# Changing an antibody Fv against a GCN5 family acetyltransferase

Target, a GCN5 family acetyltransferase: MEITTNTVSAKGIKFSLVESDREIARAYLYLMHNDLHQEPFGLLEDVYVAEDNRGRGLGTQLVKQVIQEAREQGCYKLIATSRKSRSKVHQLYTRLGFQEHGLEFRIDF

Starting Fv: VH: EVQLVESGGGLVQPGGSLRLSCAASGFSVLFYPMHWVRQAPGKGLEWVASISALFETTSYADSVKGRFTISADTSKNTAYLQMNSLRAEDTAVYYCARFETKVIDGTRAYRLDYWGQGTLVTVSS VL: DIQMTQSPSSLSASVGDRVTITCRASQSIGNYLAWYQQKPGSAPSLLIYSASRLASGVPSRFSGSRSGTDFTLTISSLQPEDFATYYCQQVYDISSLTFGQGTKVEIK

In silico complex, binder last:
């Protein structure tokens, strides 16, 4: 027997905060479609706040906007990952309605 | 199933206070803005207040600013309306409603899609 | 604040009649308009959103349309269960959601 493949679609939305023509914070939402659900699911990636702008709540603001967008786009779930050592990020995600669900596994090439 | 159940209405004297509750089930008030809408006897609908728990923002009609406070407790999945300095013109049935913002055909389709059955507030001497 | 002027305030109609209710916004609001139906003794319920889209379970005899800042709710053939009060609502300014005054549709 042979494995067959079919392409499925995805779409990326970048959220940016710009101050004085400089991107000081950003996040990405990827909307993933598979044939198991009518609805897409979301993946929150690459939340970043420039070092000289930390402590202003910009990361929180971006994550709230991603959550809102994922719900408005009809996502049946939203996935975010964080390193085990980032306890403040874990606290933020829990406060915003995320639950610990599983483990992230990573291969570097 | 989405359900909204208001409670806390009753008879109160002018200048008094009352707190209304809106217990939600079938969705999280963290992600759906909650609204209070009132209807005086024999009159039309009047929007009163809204809250987004996710964004921690509130809005009020001019007629109630400074007297009413909307809040939400996401752990109880409940929205509240604290009404102070009540006046006779605040007599109404108070409804809570869920605000849906889901995009349809690439366009935001804002609407109050689910309503509770209301709770009566009577402000009378 | 965005003012919503609804007309008529009331109307009398017979089963089978075509009924038209209008709502005018004091400024441009695009398609950010919803219609609600309220039967006596009951809470309002969503009828139409985005000016012209029917809410789930709403019969096809209901329709909505927009021309500029003028919005129209039409009932093509009035049924006994349609005797109610109808409200429009602008949802463009989400910090101050305003309703029209209502239109009561009565038998006769």
């Amino acid at each position: 027997m042979e494995i067959t493949t079919n392409t499925v679609s995805a779409k990326g939305i970048k959220f940016s905060l710009v101050e004085s023509d400089r991107e000081i914070a950003r996040a990405y939402l990827y909307l993933m479609h598979n044939d198991l659900h009518q609805e897409p699911f979301g993946l929150l990636e690459d939340v970043y706040v420039a070092e000289d702008n930390r402590g202003r709540g910009l990361g929180t603001q971006l994550v709230k906007q991603v959550i809102q967008e994922a719900r408005e786009q009809g996502c049946y779930k939203l996935i975010a990952t964080s390193r085990k050592s980032r306890s403040k990020v874990h606290q933020l995600y829990t406060r915003l309605g995320f639950q610990e669900h599983g483990l992230e596994f990573r291969i570097d090439f | 199933e989405v359900q909204l159940v208001e409670s806390g209405g009753g008879l109160v004297q002018p200048g008094g206070s009352l707190r209304l509750s809106c217990a939600a089930s079938g969705f999280s008030v963290l992600f759906y803005p909650m609204h209070w809408v009132r209807q005086a006897p024999g009159k039309g609908l009047e929007w009163v207040a809204s809250i987004s728990a996710l964004f921690e923002t509130t809005s009020y009609a001019d007629s109630v600013k400074g007297r009413f406070t909307i809040s939400a407790d996401t752990s109880k999945n409940t929205a509240y309306l604290q009404m102070n300095s009540l006046r006779a013109e605040d007599t109404a049935v108070y409804y809570c409603a869920r605000f849906e913002t889901k995009v349809i055909d690439g366009t935001r389709a804002y609407r109050l899609d689910y309503w509770g059955q209301g709770t009566l507030v009577t402000v009378s001497s | 604040d965005i003012q919503m002027t609804q007309s008529p305030s009331s109307l009398s109609a017979s089963v089978g009649d075509r009924v038209t209710i209008t709502c005018r916004a004091s400024q441009s609001i695009g398609n950010y308009l919803a219609w609600y139906q309220q039967k006596p003794g009951s809470a309002p319920s969503l009828l139409i959103y985005s000016a012209s889209r029917l809410a789930s379970g709403v019969p096809s005899r209901f329709s909505g349309s927009r021309s500029g800042t003028d919005f129209t709710l039409t009932i093509s053939s009035l049924q006994p269960e349609d005797f109610a009060t109808y409200y429009c609502q602008q949802v463009y300014d989400i910090s101050s959601l305003t309703f029209g005054q209502g239109t009561k549709v009565e038998i006769k």

The site is a helical stretch of the target from Lys64 to Gln73, plus nearby Leu96 and Gly97. Binder residues carry VH or VL, numbered sequentially along each chain; unlabelled residues are the target's. All structures and binding effects are predictions and may be mistaken. Each design modifies, and is compared with, the best design so far.

## Design 1: VH phenylalanine 31 to lysine, VH leucine 54 to threonine

What happens when two hydrophobic residues turn polar?

Result: Predicted affinity is far lower, and no reliable pose emerges. Both original residues pack against Ile67, so losing nonpolar contact is a plausible cause, though their effects cannot be separated.

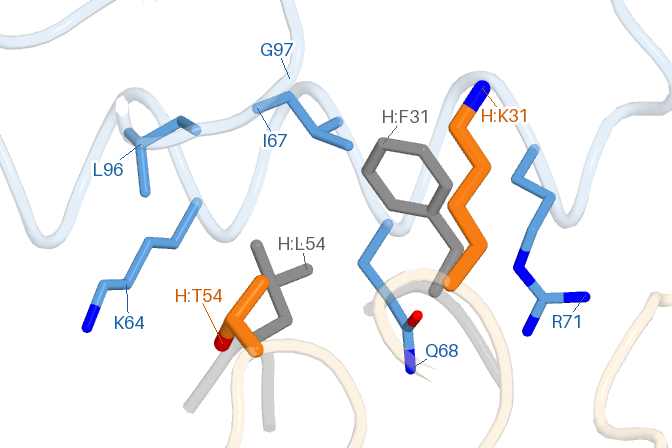
VH Lys31 and Thr54 overlaid on the earlier pose near Lys64, Ile67 and Arg71, with old side chains gray, new ones orange and target residues blue. These views use one predicted model apiece and draw its polar contacts as dashes; some don't hold up in repeat predictions, and the text doesn't count them.

## Design 2: VH tyrosine 32 to tryptophan

How does a larger aromatic fare?

Result: It outperforms the start in silico and is kept. Both rings lie against Arg71; the broader indole may cover the flat, charged arginine tip better.

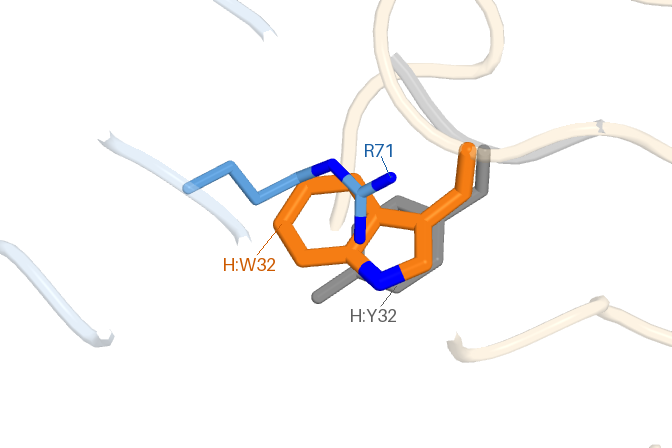
VH tyrosine 32 to tryptophan, with Arg71.

## Design 3: VH threonine 101 to tyrosine

What does a ring do here?

Result: The change is predicted to be strongly deleterious. Tyrosine reaches Gln68 and packs more widely, but threonine's hydrogen bonds to Arg71 and Glu72 vanish, as does the VH Arg108 salt bridge to Glu69. Its bulk may shift the loop.

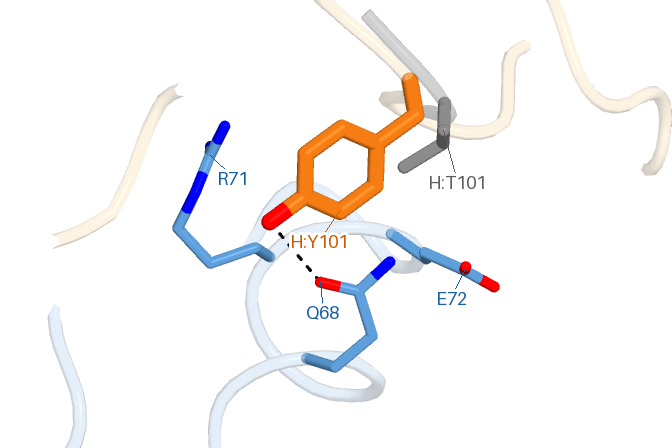
VH threonine 101 to tyrosine, with Gln68, Arg71 and Glu72.

## Design 4: VH leucine 54 to aspartate

How is a negative charge received?

Result: The design underperforms badly in silico, with no dependable pose. Leucine packs against Lys64 and Ile67, a surface that aspartate probably suits poorly despite the lysine's charge.

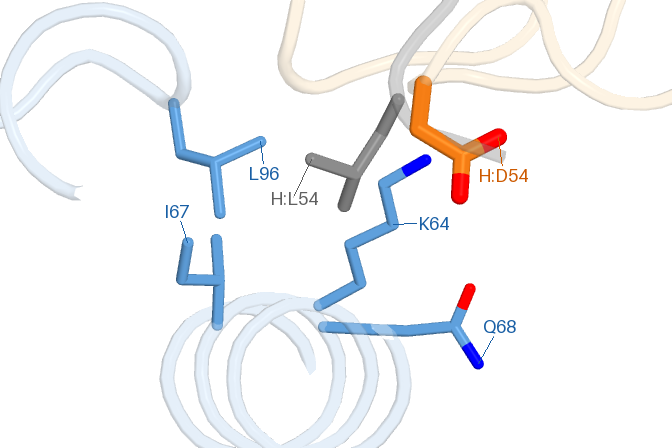
VH Asp54 overlaid on the earlier pose near Lys64 and Ile67.

## Design 5: VH serine 28 to arginine, VH tryptophan 32 to tyrosine

What follows from adding arginine and restoring tyrosine?

Result: The pair is predicted to be neutral, so VH Trp32 stays. Tyrosine still touches Arg71, while arginine, unlike serine, hydrogen-bonds to the Gly97 backbone, perhaps offsetting the smaller ring.

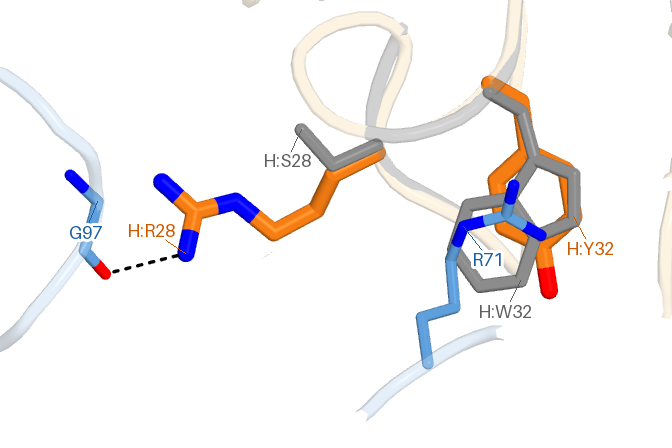
VH Arg28 and Tyr32, with Arg71 and Gly97.

## Design 6: VH leucine 54 to asparagine

What about an uncharged polar residue?

Result: Predicted affinity is again much lower, and the pose uncertain. Aspartate's charge therefore seems not to be the whole problem; nonpolar packing against Lys64 and Ile67 likely matters.

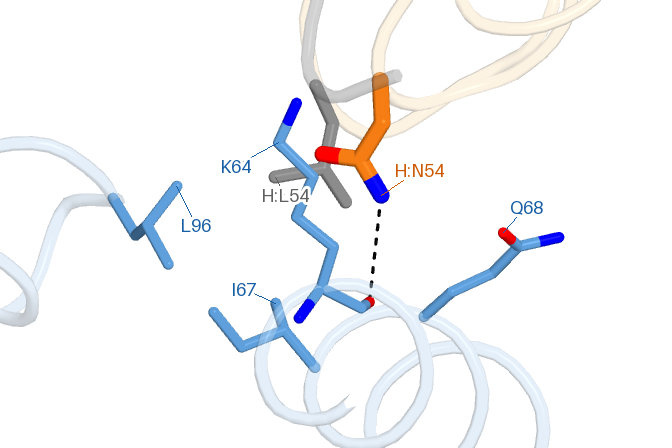
VH leucine 54 to asparagine, with Lys64 and Ile67.

## Design 7: VH glutamate 100 to asparagine

How does a shorter amide compare?

Result: It underperforms heavily in silico. Glutamate forms a salt bridge with Arg71, whereas asparagine, lacking its charge and reach, holds no lasting contact.

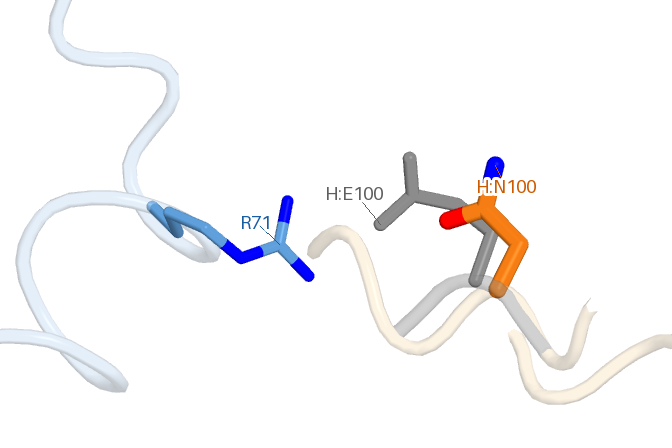
VH glutamate 100 to asparagine, with Arg71.

## Design 8: VH glutamate 100 to leucine

And a hydrophobic replacement?

Result: Predicted affinity is lower. The Arg71 salt bridge disappears, along with the VH Thr101 hydrogen bonds, although VH Val103 gains contact with Gln73. Both replacements suggest the negative charge matters.

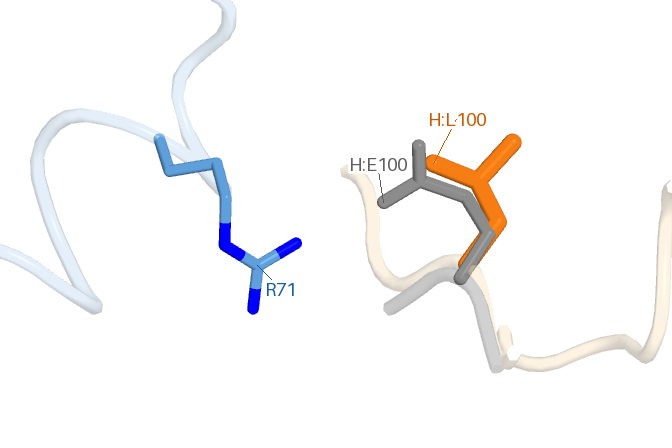
VH glutamate 100 to leucine, with Arg71.

## Design 9: VH phenylalanine 55 to proline

What does proline do in CDR-H2?

Result: It is predicted to be highly deleterious, leaving no trustworthy pose. Phenylalanine lies across Lys64, Gln65 and Gln68; proline offers less surface and may distort the loop.

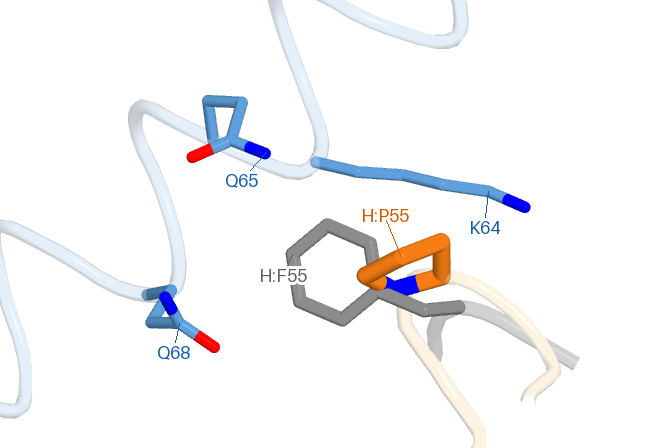
VH Pro55 overlaid on the earlier pose near Lys64, Gln65 and Gln68.

## Design 10: VH leucine 30 to glutamate, VH arginine 108 to tyrosine

How does adding an acid while removing a base play out?

Result: Predicted affinity is far lower, and the model settles on no pose. Leucine's packing on Leu96 and arginine's salt bridges to Glu69 and Glu72 are at stake, and either loss could contribute.

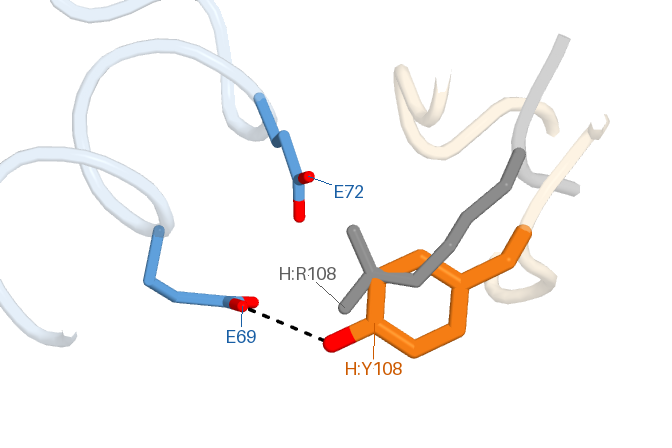
VH arginine 108 to tyrosine, with Glu69 and Glu72.

## Design 11: VH threonine 101 to asparagine

What comes of exchanging small polar residues?

Result: The design underperforms in silico. Asparagine retains the hydrogen bonds to Arg71 and Glu72 and the packing on Glu72, so contacts do not explain the drop.

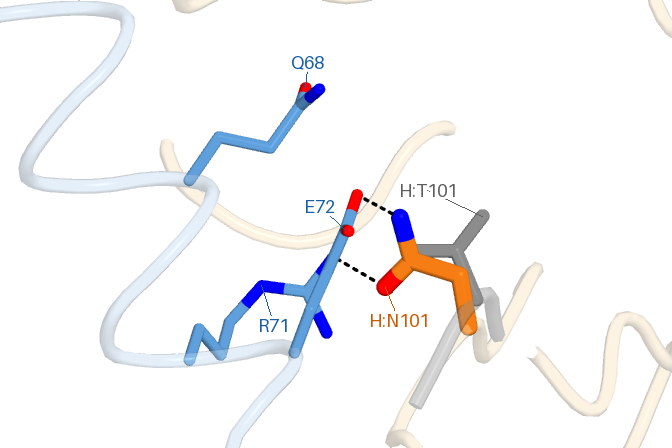
VH threonine 101 to asparagine, with Arg71 and Glu72.

## Design 12: VH phenylalanine 31 to tyrosine, VH leucine 54 to proline

How do a hydroxyl and a proline combine?

Result: Together they are predicted to be very deleterious, with no convincing pose. Both alter residues touching Ile67. Earlier designs cast suspicion on losing the leucine, but neither change is isolated.

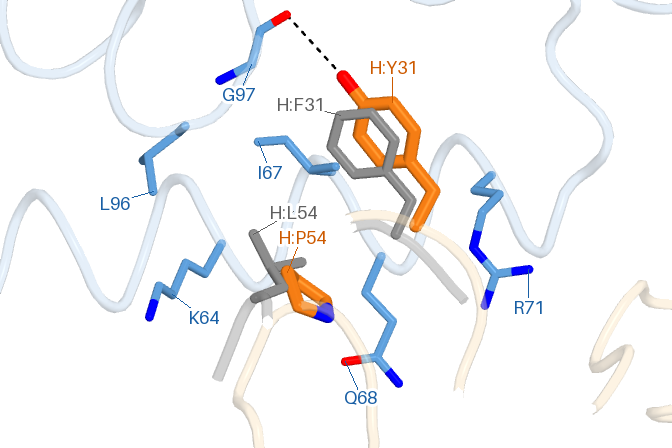
VH Tyr31 and Pro54, with Lys64, Ile67 and Arg71.

## Design 13: VH serine 52 to tyrosine, VL isoleucine 94 to serine

What is the effect of changing both chains?

Result: Predicted affinity is higher, and both changes are carried forward. Where serine had no stable contact, VH Tyr52 packs on Gln68 and hydrogen-bonds to Gln68 and Arg71. Neither residue at VL 94 engages the target. Tyrosine's reach may help, but credit belongs to the pair.

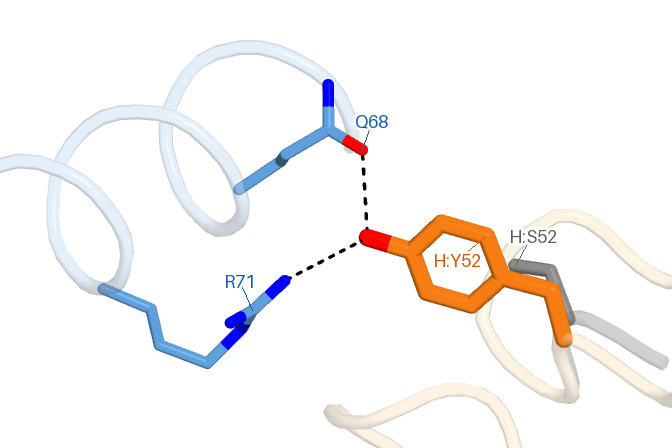
VH serine 52 to tyrosine, with Gln68 and Arg71.

## Design 14: VH leucine 54 to tryptophan

How does a bigger hydrophobic residue compare?

Result: It underperforms by a wide margin in silico. Tryptophan keeps leucine's contacts and also hydrogen-bonds to the Lys64 backbone. However, VH Phe31 moves from Ile67 to Arg71, VH Tyr52 loses its Arg71 hydrogen bond, and VH Arg108 stops packing on Glu72, suggesting crowding.

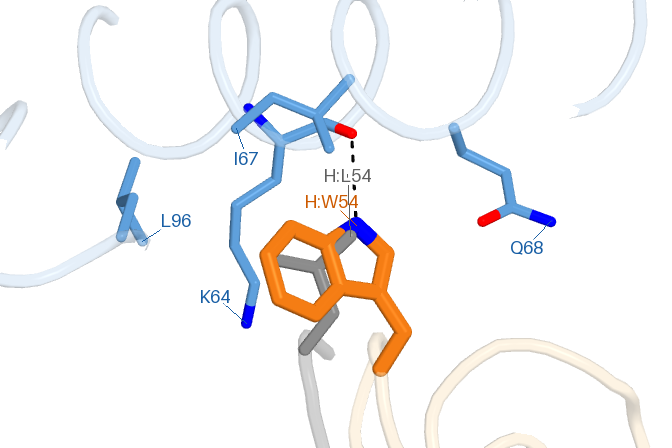
VH leucine 54 to tryptophan, with Lys64 and Ile67.

## Design 15: VH tyrosine 110 to lysine

What does another positive charge in CDR-H3 do?

Result: The change is predicted to be beneficial and is kept. Neither residue touches the target steadily. VH Val103 gains Gln73, while VH Thr101 loses its hydrogen bonds and VH Arg108 its Glu72 packing. These shifts do not explain the gain; attraction to the site's glutamates is one possibility.

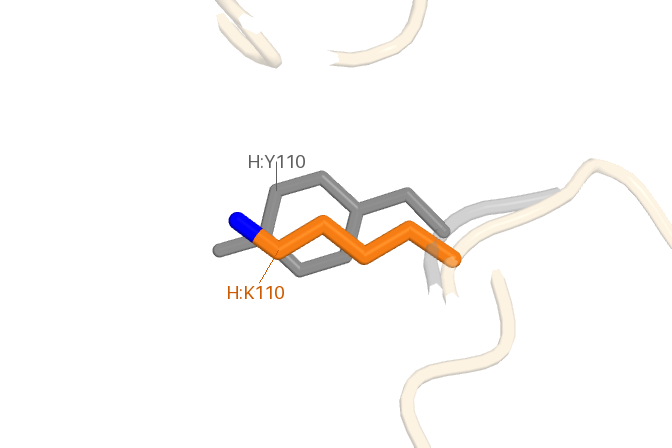
VH tyrosine 110 to lysine, with no target residue close enough to draw.

## Design 16: VH tryptophan 32 to phenylalanine

How does a plain phenyl ring fare?

Result: Predicted affinity is essentially unchanged, and tryptophan stays. Phenylalanine also rests against Arg71, so ring size alone is unlikely to explain tryptophan's earlier advantage over tyrosine.

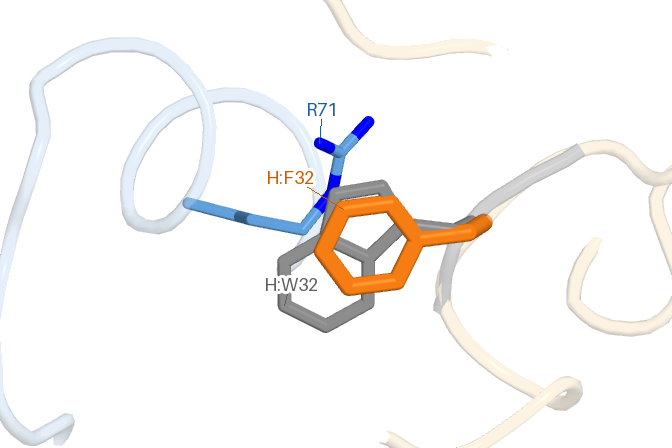
VH tryptophan 32 to phenylalanine, with Arg71.

## Design 17: VH arginine 108 to glycine

What happens without this side chain?

Result: Predicted affinity is lower. The salt bridges to Glu69 and Glu72 go, as does the VH Val103 contact with Gln73. Restored VH Thr101 hydrogen bonds and VH Lys102 packing on Gly74 apparently cannot compensate.

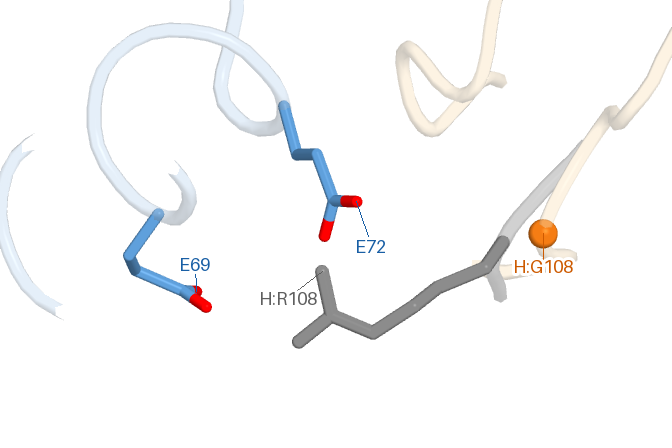
VH arginine 108 to glycine, with Glu69 and Glu72.

## What the target wants

Design 15 is the overall best, carrying VH Trp32, Tyr52 and Lys110 and VL Ser94. It far outperforms the start in silico, with a confidently modelled interface.

Final Fv: VH: EVQLVESGGGLVQPGGSLRLSCAASGFSVLFWPMHWVRQAPGKGLEWVASIYALFETTSYADSVKGRFTISADTSKNTAYLQMNSLRAEDTAVYYCARFETKVIDGTRAKRLDYWGQGTLVTVSS VL: DIQMTQSPSSLSASVGDRVTITCRASQSIGNYLAWYQQKPGSAPSLLIYSASRLASGVPSRFSGSRSGTDFTLTISSLQPEDFATYYCQQVYDSSSLTFGQGTKVEIK

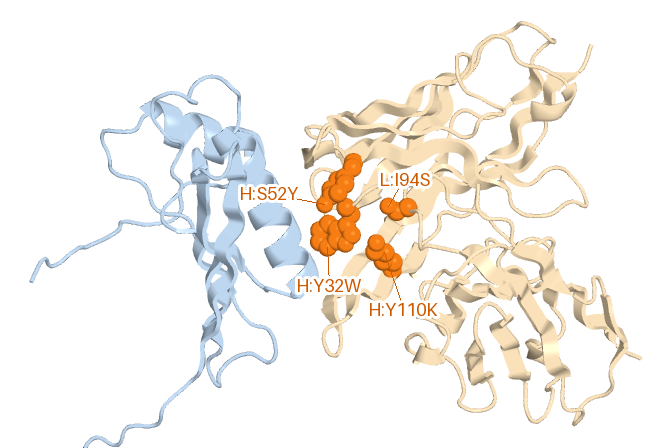
The final complex, target pale blue and binder pale orange, with changed side chains as orange spheres.

The predictions favor hydrophobic cover from Lys64 to Gln68: leucine at VH 54 and phenylalanine at VH 55, with VH Phe31, never changed alone, against Ile67. Around Arg71 they favor tryptophan or phenylalanine at VH 32 and glutamate at VH 100, plus VH Tyr52, tested only alongside VL Ser94. Near Glu69 and Glu72 they favor arginine at VH 108 and threonine at VH 101, while VH Val103 pairs backbones with Glu72. Lysine is preferred to tyrosine at VH 110, without direct contact.

The predictions argue against polar or oversized residues at VH 54, proline at VH 55, tyrosine or asparagine at VH 101, and removing the charge at VH 100 or 108. New contacts may not pay when they displace existing ones.